A glutamate on a helix of the target, a DUF1840 domain-containing protein from Rhodocyclales, meets side chains and backbone alike from the starting nanobody. A loop and other helical stretches complete the site. Every structure and outcome here comes from computational prediction and assessment of the interface, not from measurement.

The target sequence is MLITFKSAASGDVMMFEENGKELLSVLGKDPDADKGIVTVEQLPRAIAALRAAIEGDRSTKRELPDADEDGDRQADDRIQLAQRALPLLELLERSLVDKVPVTWGV

The starting nanobody is QVQLQESGGGLVQAGGSLRLSCTTSGFTFSFSVLSWFRQAPGEEREFVGRIRLPGGFTRYADSVKGRFTISRDNAKNTFYLQMNSLKTEDTAVYYCAARRFFYSRHYWGQGTQVTVSS

Predicted starting complex, target first:
């Protein structure tokens, strides 16, 4: 199942539900609610939280101890997860500039 | 290396309470989810509950909702499962698990036995 983040400022950002729930928790939003919103007033804090999570996790993902097939898959997952997280950050930043909220589950 | 270790398991009478602890060590990264699972003899491992980090959002299996509570010590590296109003059906090996941001793989503890007698 997918979570779709929407904003009038940009195109949709979609990701697998579990990945989206991790990011919702970072944004301080209930990851198990059917729908939600980051209001314009909340955008600066949401952006700061997401940036911190991306930077904090980036430095440790490349040092996974397992060198087998999981290591190859984890390198692929890391690239894919970072790609998903960065588009959400961009969506939030564009939404702040345009002073529009970000929503999901609607 | 990442290591999770459960403690606090044991024997308890039905209606009683028990608190499990999970200590995490040896990691250089943040976890996004800390979870409890359990496995009774002859059954598949089942989800008990989880806490998402940051934010502290919890979710519980229906079979334990209202009786079990997950919490985290502000001193860090330890999270708990408080089990109240225990039933014989709660008898199982309890496992703590953790997942790092942006990965699907869990890190697992070795498990601690909880036995609820009638």
């Amino acid at each position: 199942m997918l979570i779709t983040f929407k904003s009038a400022a940009s195109g949709d950002v979609m990701m697998f539900e579990e990945n989206g729930k991790e990011l919702l928790s970072v944004l301080g939003k209930d990851p198990d609610a059917d729908k939600g919103i980051v209001t314009v007033e909340q955008l600066p804090r949401a952006i700061a939280a997401l940036r911190a999570a991306i930077e904090g996790d980036r430095s440790t993902k490349r040092e996974l101890p397992d060198a087998d097939e999981d290591g190859d898959r984890q390198a692929d997952d890391r690239i894919q997860l970072a790609q998903r997280a960065l588009p959400l950050l961009e969506l939030l930043e564009r939404s702040l500039v345009d002073k529009v909220p970000v929503t999901w589950g609607v | 290396q990442v290591q999770l270790q459960e403690s606090g398991g044991g024997l308890v009478q039905a209606g009683g309470s028990l608190r499990l602890s999970c200590t995490t060590s040896g990691f250089t990264f943040s976890f996004s989810v800390l979870s409890w699972f359990r496995q009774a003899p002859g059954e598949e491992r089942e989800f008990v509950g989880r806490i998402r980090l940051p934010g502290g959002f919890t979710r519980y299996a229906d079979s334990v909702k209202g009786r079990f509570t997950i919490s985290r010590d502000n001193a860090k590296n330890t999270f708990y499962l408080q089990m109240n109003s225990l039933k014989t059906e709660d008898t199982a090996v309890y496992y703590c698990a953790a997942r790092r941001f942006f990965y699907s793989r869990h890190y697992w503890g070795q498990g601690t036995q909880v036995t609820v007698s009638s």

Residues are numbered sequentially along each chain, and all mutations are in the binder. That glutamate is the target's Glu22. Each mutant is compared with the baseline, the best design so far.

What is your verdict on Phe31Tyr + Tyr103Arg + His106Asp: a help, a hindrance, or neither? A predicted help, and this mutant becomes the baseline. In CDR1, Phe31 has no steady partner, whereas Tyr31 rests against target Val26 and Ala53. In CDR3, position 103 trades contacts with target Gln74 and Arg78 for a salt bridge to target Asp57. Position 106 makes no lasting contact in either form. The pose also shifts, bringing binder Phe101 onto target Ser25 and parting binder Ser32 from target Glu22, so no single mutation can take the credit.

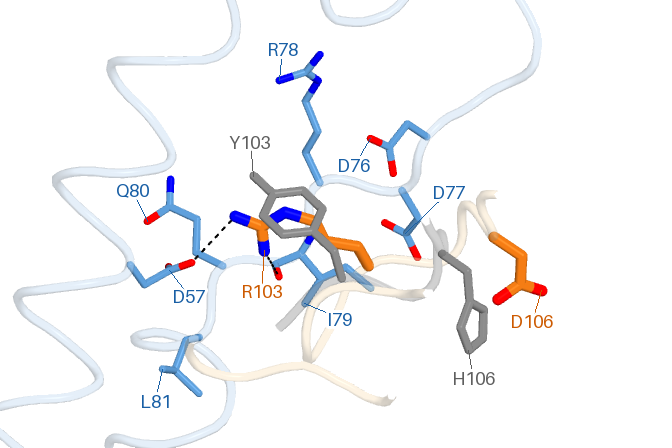
Tyr103Arg + His106Asp near target Asp57, Asp77 and Arg78, with old side chains gray, new ones orange and target residues blue. Each close-up shows one of several predicted models, with close polar atoms joined by dashes; the text follows the consensus of the predictions, so the two can differ.

Does Arg52Tyr + Phe102Gly leave binding intact? Yes, and predicted binding improves, so both mutations carry forward. In CDR2, Arg52 forms salt bridges with target Glu18 and Asp32 but also lies against the positive target Lys21. Tyr52 gives up those bridges and spreads over target Lys21, Glu22, Ser25 and Pro31, suggesting that a neutral ring suits this patch of mixed charge. Gly102 sheds the broad CDR3 contacts of phenylalanine, yet keeps the backbone hydrogen bond to target Glu22 and adds one to target Arg84. Binder Phe101 now reaches target Leu81, perhaps using the vacated room.

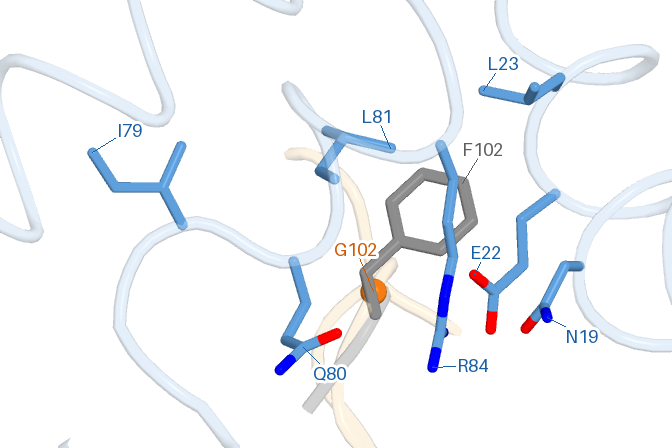
Phe102Gly among target Glu22, Leu23, Leu81 and Arg84.

Suppose you need a binder at least as good as the baseline. Does Tyr52Trp + Arg100Glu + Phe101Trp clear that bar? No, it is predicted to fall far short. In the baseline, Arg100 only grazes target Glu22, while Tyr52 lies along the same helix and Phe101 sits among target Glu22, Ser25, Val26 and Leu81. Tryptophans may be too bulky here, and Glu100 may repel target Glu22, but the mutant has no reliable pose in which to check.

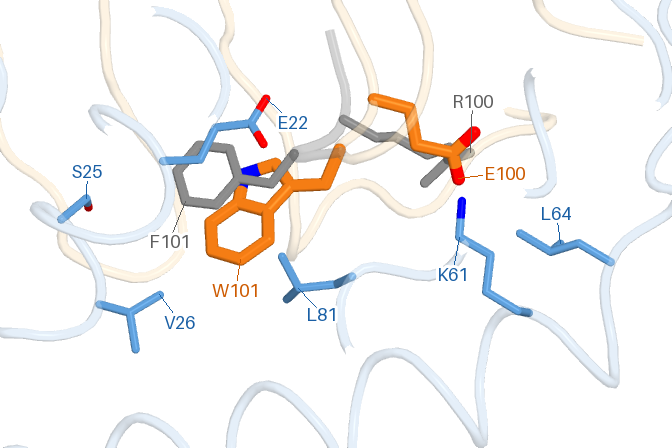
Phe101Trp + Arg100Glu beside target Glu22, Ser25, Val26 and Leu81.

Is Tyr52Asn + Phe57Trp + Arg103Lys likely to gain or lose affinity? It is expected to lose a great deal. Asn52 removes the ring from the target helix, and Trp57 enlarges the CDR2 ring that covers the target loop from Gly28 to Pro31. Lys103 keeps the charge of an arginine that, in this baseline, hydrogen bonds to the backbone of target Asp77. The mutant cannot be placed with confidence, so the cause stays open.

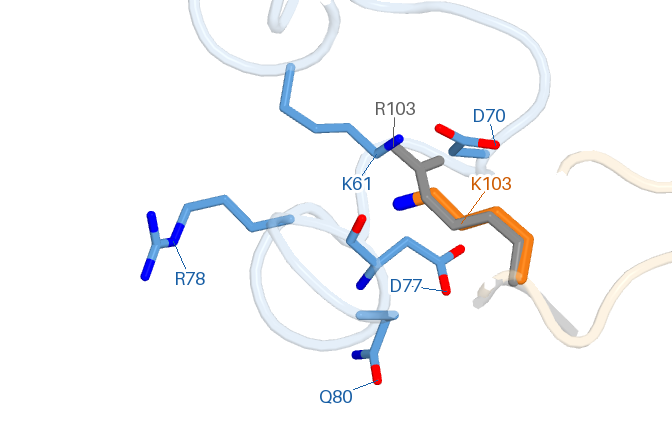
Arg103Lys, laid onto the baseline pose, near target Asp77, Arg78 and Gln80.

Would Phe57His + Arg100Tyr + Gly102Asn be a gain or a loss for binding? A large predicted loss, with no dependable bound arrangement. His57 offers the target loop a smaller, more polar ring, and Tyr100 replaces a marginal contact. Asn102 adds a side chain where the binder's backbone bonds to target Glu22 and Arg84. Size alone is a doubtful explanation, since phenylalanine fits there in earlier designs, but the CDR3 shape adopted with glycine may be disturbed.

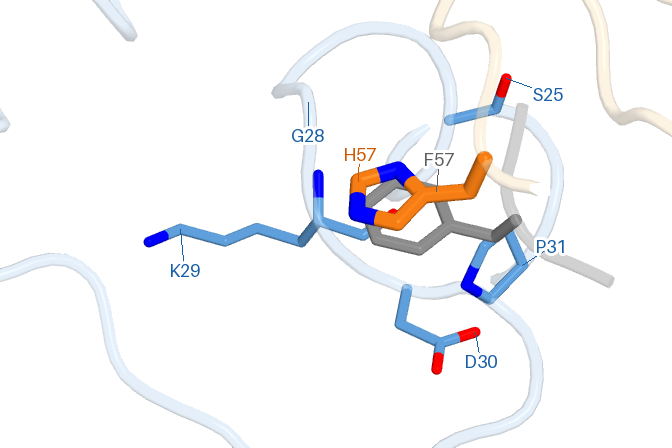
Phe57His beside target Gly28, Lys29, Asp30 and Pro31.

Plainly put, does Leu53Ser + Phe57Tyr + Arg103Phe help or harm binding? It harms predicted binding. Position 53 just brushes target Ser25 either way. Tyr57 keeps the loop contacts and adds a hydrogen bond to the backbone of target Gly28. Phe103 touches target Thr60, Leu64 and Asp77 but cannot make arginine's hydrogen bond, and binder Tyr52 loses touch with target Glu22. These losses may outweigh the additions, so new contacts alone are a poor guide.

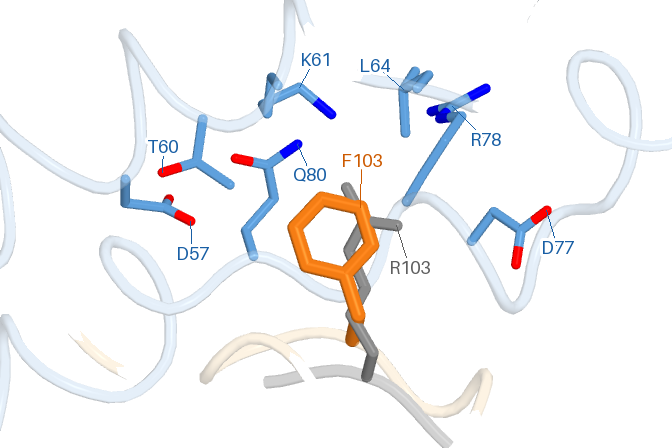
Arg103Phe near target Thr60, Leu64 and Asp77.

How would you judge Tyr52Arg + Leu53Ser: a help, a hindrance, or neither? A severe hindrance, as modelled. Arg52 regains its salt bridge to target Glu18 but puts its positive charge close to target Lys21. The pose shifts, and although binder Arg103 gains a bridge to target Asp77, binder Arg99 loses its bridge to target Glu22 and binder Phe101 leaves target Ser25 and Val26. Contact at position 53 stays faint, making arginine the likelier cause, though it is not tested alone.

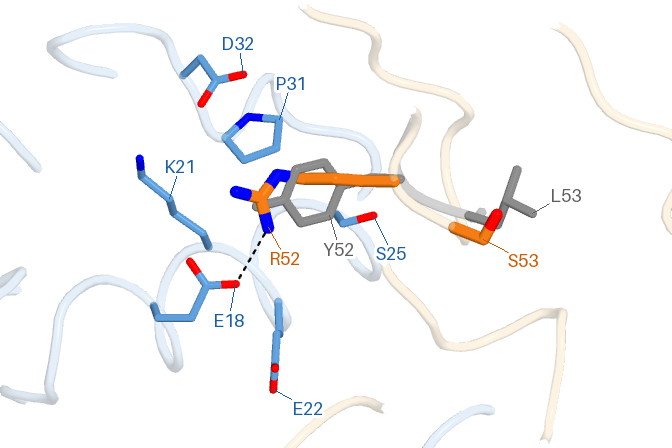
Tyr52Arg + Leu53Ser beside target Glu18, Lys21, Glu22 and Ser25.

Does binding survive Phe57Leu + Arg59Glu intact? No, computed binding is badly impaired. Where Phe57 spans the target loop, Leu57 reaches only its Pro31. Glu59 gains a salt bridge to target Lys21 but sets a negative charge beside target Asp32, which Arg59 contacts in the baseline. Elsewhere in CDR2, Arg50 loses its bridge to target Asp32, and Pro54 loses its hold on target Ser25 and Val26. Poorer coverage and charge repulsion plausibly loosen CDR2 together.

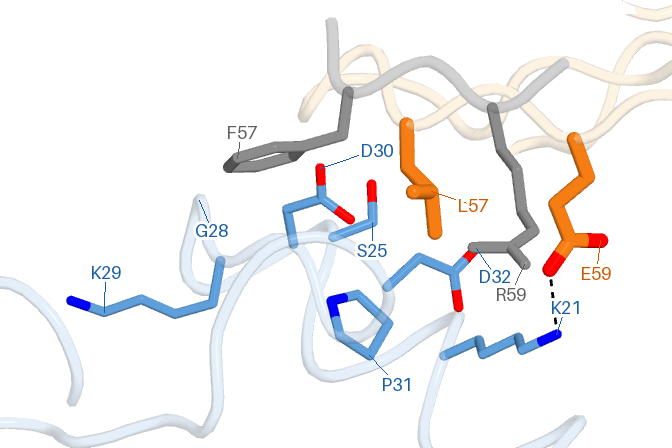
Phe57Leu + Arg59Glu with target Lys21 and the loop from Gly28 to Asp32.

Is Phe57Trp + Phe101Lys + Ser104Arg at least as good as the baseline? No, it is predicted to be far worse, and its placement is uncertain. Lys101 brings a charge to where phenylalanine meets the nonpolar target Val26 and Leu81, which is probably costly. Trp57 again enlarges the ring on the target loop, and Arg104 puts a long side chain where serine only skims target Asp77. Any of these could contribute.

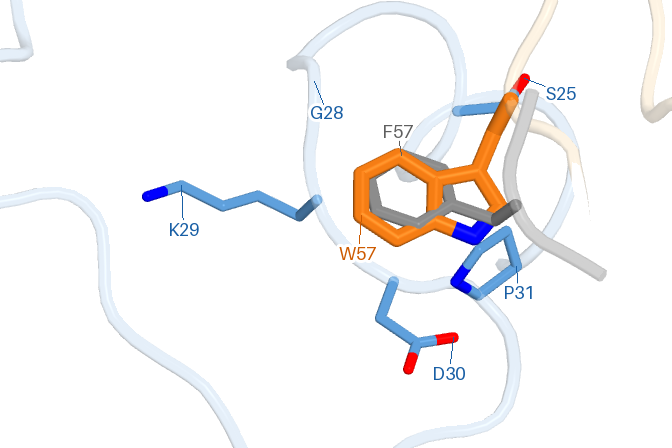
Phe57Trp beside target Ser25 and the loop from Gly28 to Pro31.

Would you expect Arg50Gln + Arg99Lys + Arg103Tyr to gain or lose affinity? It is predicted to gain, and it becomes the baseline. Arg50 bridges to target Asp32 but sits near target Lys21, and Gln50, with no steady contact, drops both the attraction and the repulsion. Lys99 pairs with target Glu18 as well as Glu22, where arginine reaches only the latter. Tyr103 lies against target Asp77 and Arg78, and its hydrogen bond goes to the backbone of Arg78 instead of Asp77. Better charge placement may explain the gain, although the mutations' shares cannot be separated.

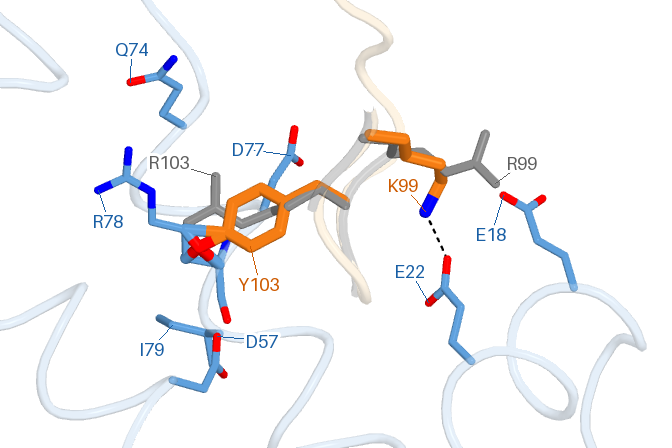
Arg103Tyr + Arg99Lys with target Glu18, Glu22, Asp77 and Arg78.

Is Gly102Thr + Arg105Asn a gain or a loss? A large loss in predicted binding. Thr102 touches target Leu81 but forfeits the backbone hydrogen bond to target Glu22, which both glycine and phenylalanine make. Threonine branches close to the backbone and may disfavor the shape that bond needs. Asn105 loses arginine's salt bridge to target Asp72, which could matter as much. Binder Pro54 and Phe101 also lose their interactions with target Ser25.

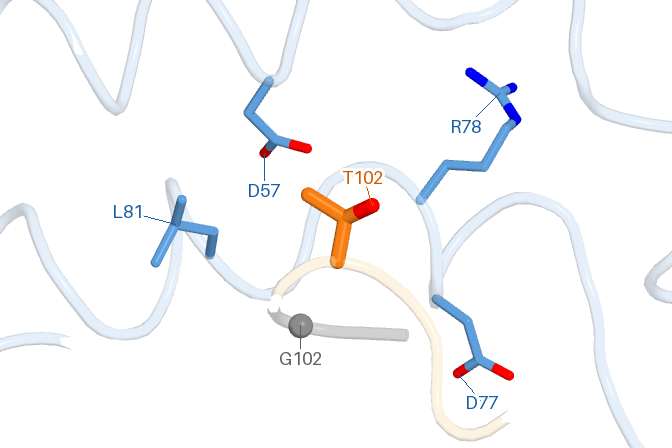
Gly102Thr, with the old binder laid onto the new pose, near target Asp77, Arg78 and Leu81.

Does Leu53Gln + Pro54Ile + Arg59Lys help or harm? It harms, heavily by prediction, and no trustworthy pose emerges. Baseline Pro54 rests on target Val26 while its backbone hydrogen bonds to target Ser25, and proline's rigidity may hold that geometry. Lys59 keeps the charge but may not reproduce arginine's bridge to target Asp32. Leu53 has little direct contact to lose.

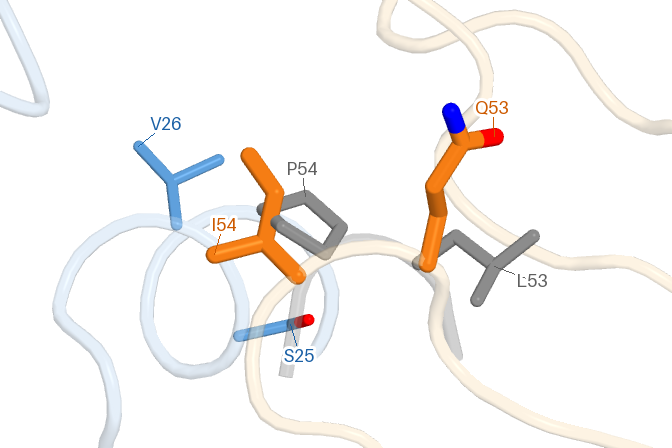
Pro54Ile + Leu53Gln beside target Ser25 and Val26.

Is Gly55Arg + Tyr103Gln + Tyr107Asn a help, a hindrance, or neither? A major predicted hindrance. It removes the Tyr103 ring from target Asp77 and Arg78 and replaces Tyr107, which hydrogen bonds to target Gln74. Gly55 makes only glancing contact with target Ser25, but arginine there could strain the CDR2 turn. These remain inferences, because the mutant's position on the target is unresolved.

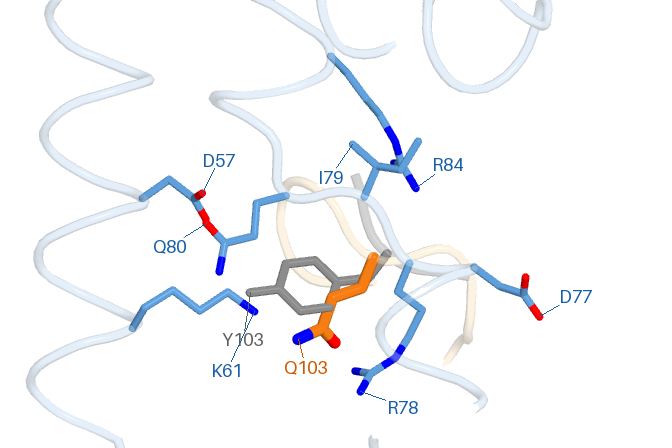
Tyr103Gln near target Asp57, Asp77 and Arg78.

Does Tyr52Arg + Pro54Ile + Phe57Glu preserve binding? No, modelled binding suffers greatly, with no credible pose to inspect. CDR2 gives up the tyrosine on the target helix, the proline at target Val26 and the ring over the target loop all at once. Arg52 may again conflict with target Lys21, and Glu57 would bring a negative charge toward target Asp30.

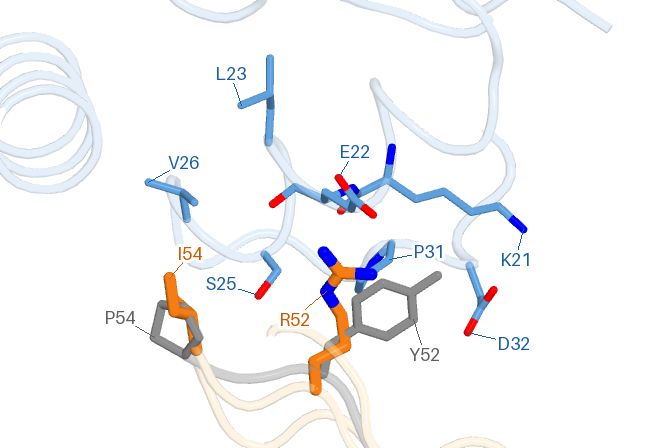
Pro54Ile + Tyr52Arg, laid onto the baseline pose, near target Lys21, Ser25, Val26 and Pro31.

With the baseline as the bar, does Pro54Gly + Phe101Asn + Ser104Val clear it? No, the prediction puts it far below. Gly54 makes a rigid contact point at target Ser25 and Val26 flexible, and the small, polar Asn101 probably cannot cover target Val26 and Leu81 as phenylalanine does. Val104 alters a slight contact with target Asp77. Without a settled pose, the loss cannot be assigned.

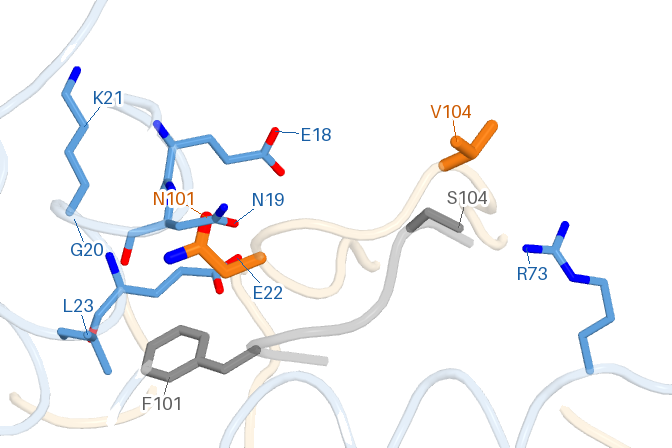
Phe101Asn + Ser104Val, laid onto the baseline pose, with target Glu18 to Leu23 and Arg73.

Is Leu53Ile + Phe101Gly more likely to gain or lose affinity? It is expected to lose heavily, and no convincing complex results. Ile53 is a conservative change at the fringe of target Ser25, so suspicion falls on Gly101, which strips the ring from target Glu22, Ser25, Val26 and Leu81. The same substitution at neighboring binder position 102 belongs to an improved mutant, but there a backbone bond survives and Phe101 takes up contact with target Leu81.

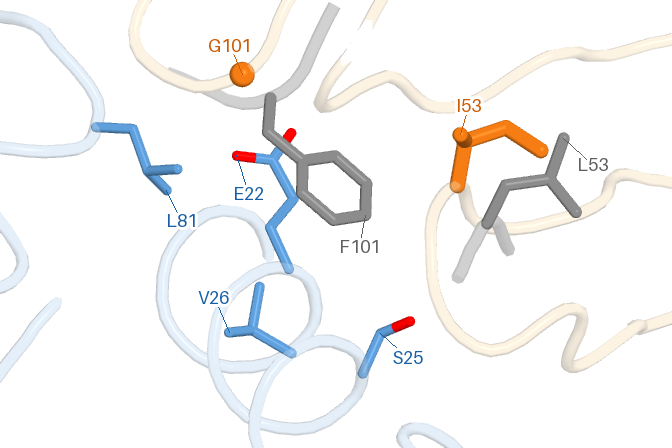
Phe101Gly + Leu53Ile beside target Glu22, Ser25, Val26 and Leu81.

The best design overall carries Phe31Tyr + Arg50Gln + Arg52Tyr + Arg99Lys + Phe102Gly + His106Asp, with position 103 back at its original tyrosine. It is predicted to bind far better than the start, and its interface is modelled with moderate confidence.

Its sequence is QVQLQESGGGLVQAGGSLRLSCTTSGFTFSYSVLSWFRQAPGEEREFVGQIYLPGGFTRYADSVKGRFTISRDNAKNTFYLQMNSLKTEDTAVYYCAAKRFGYSRDYWGQGTQVTVSS

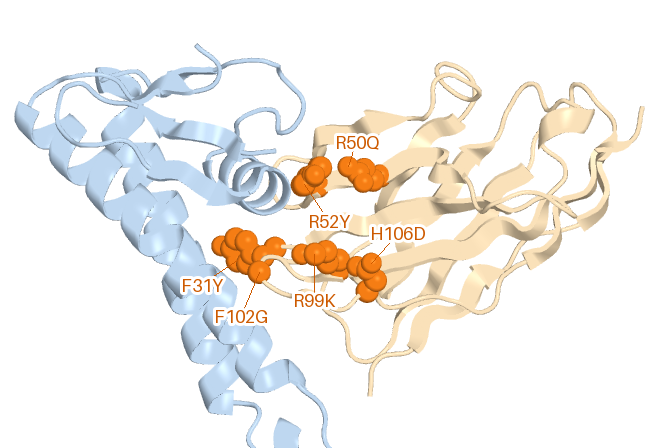
The whole final complex, with the target pale blue, the binder pale orange and side chains that differ from the start as orange spheres.

The predictions favor a binder that covers the target helix around Glu22, Ser25 and Val26 with uncharged rings, here Tyr31, Tyr52, Pro54 and Phe101, and lays Phe57 over the adjoining target loop. They also favor a backbone bond from binder position 102 to target Glu22, supplied by glycine in the best design. Positive binder side chains suit places with acidic partners: Lys99 with target Glu18 and Glu22, Arg59 with target Asp32, and Arg105 with target Asp72. Binder Tyr103 and Tyr107 add hydrogen bonds to the target's Arg78 backbone and Gln74.

On the binder, the predictions argue against arginine near target Lys21, acidic side chains near target Asp30 or Asp32, and replacement of Pro54, Phe57 or Phe101, even by another aromatic ring at the latter two. Because every mutant combines mutations, these preferences are inferred from recurring patterns and not from isolated tests.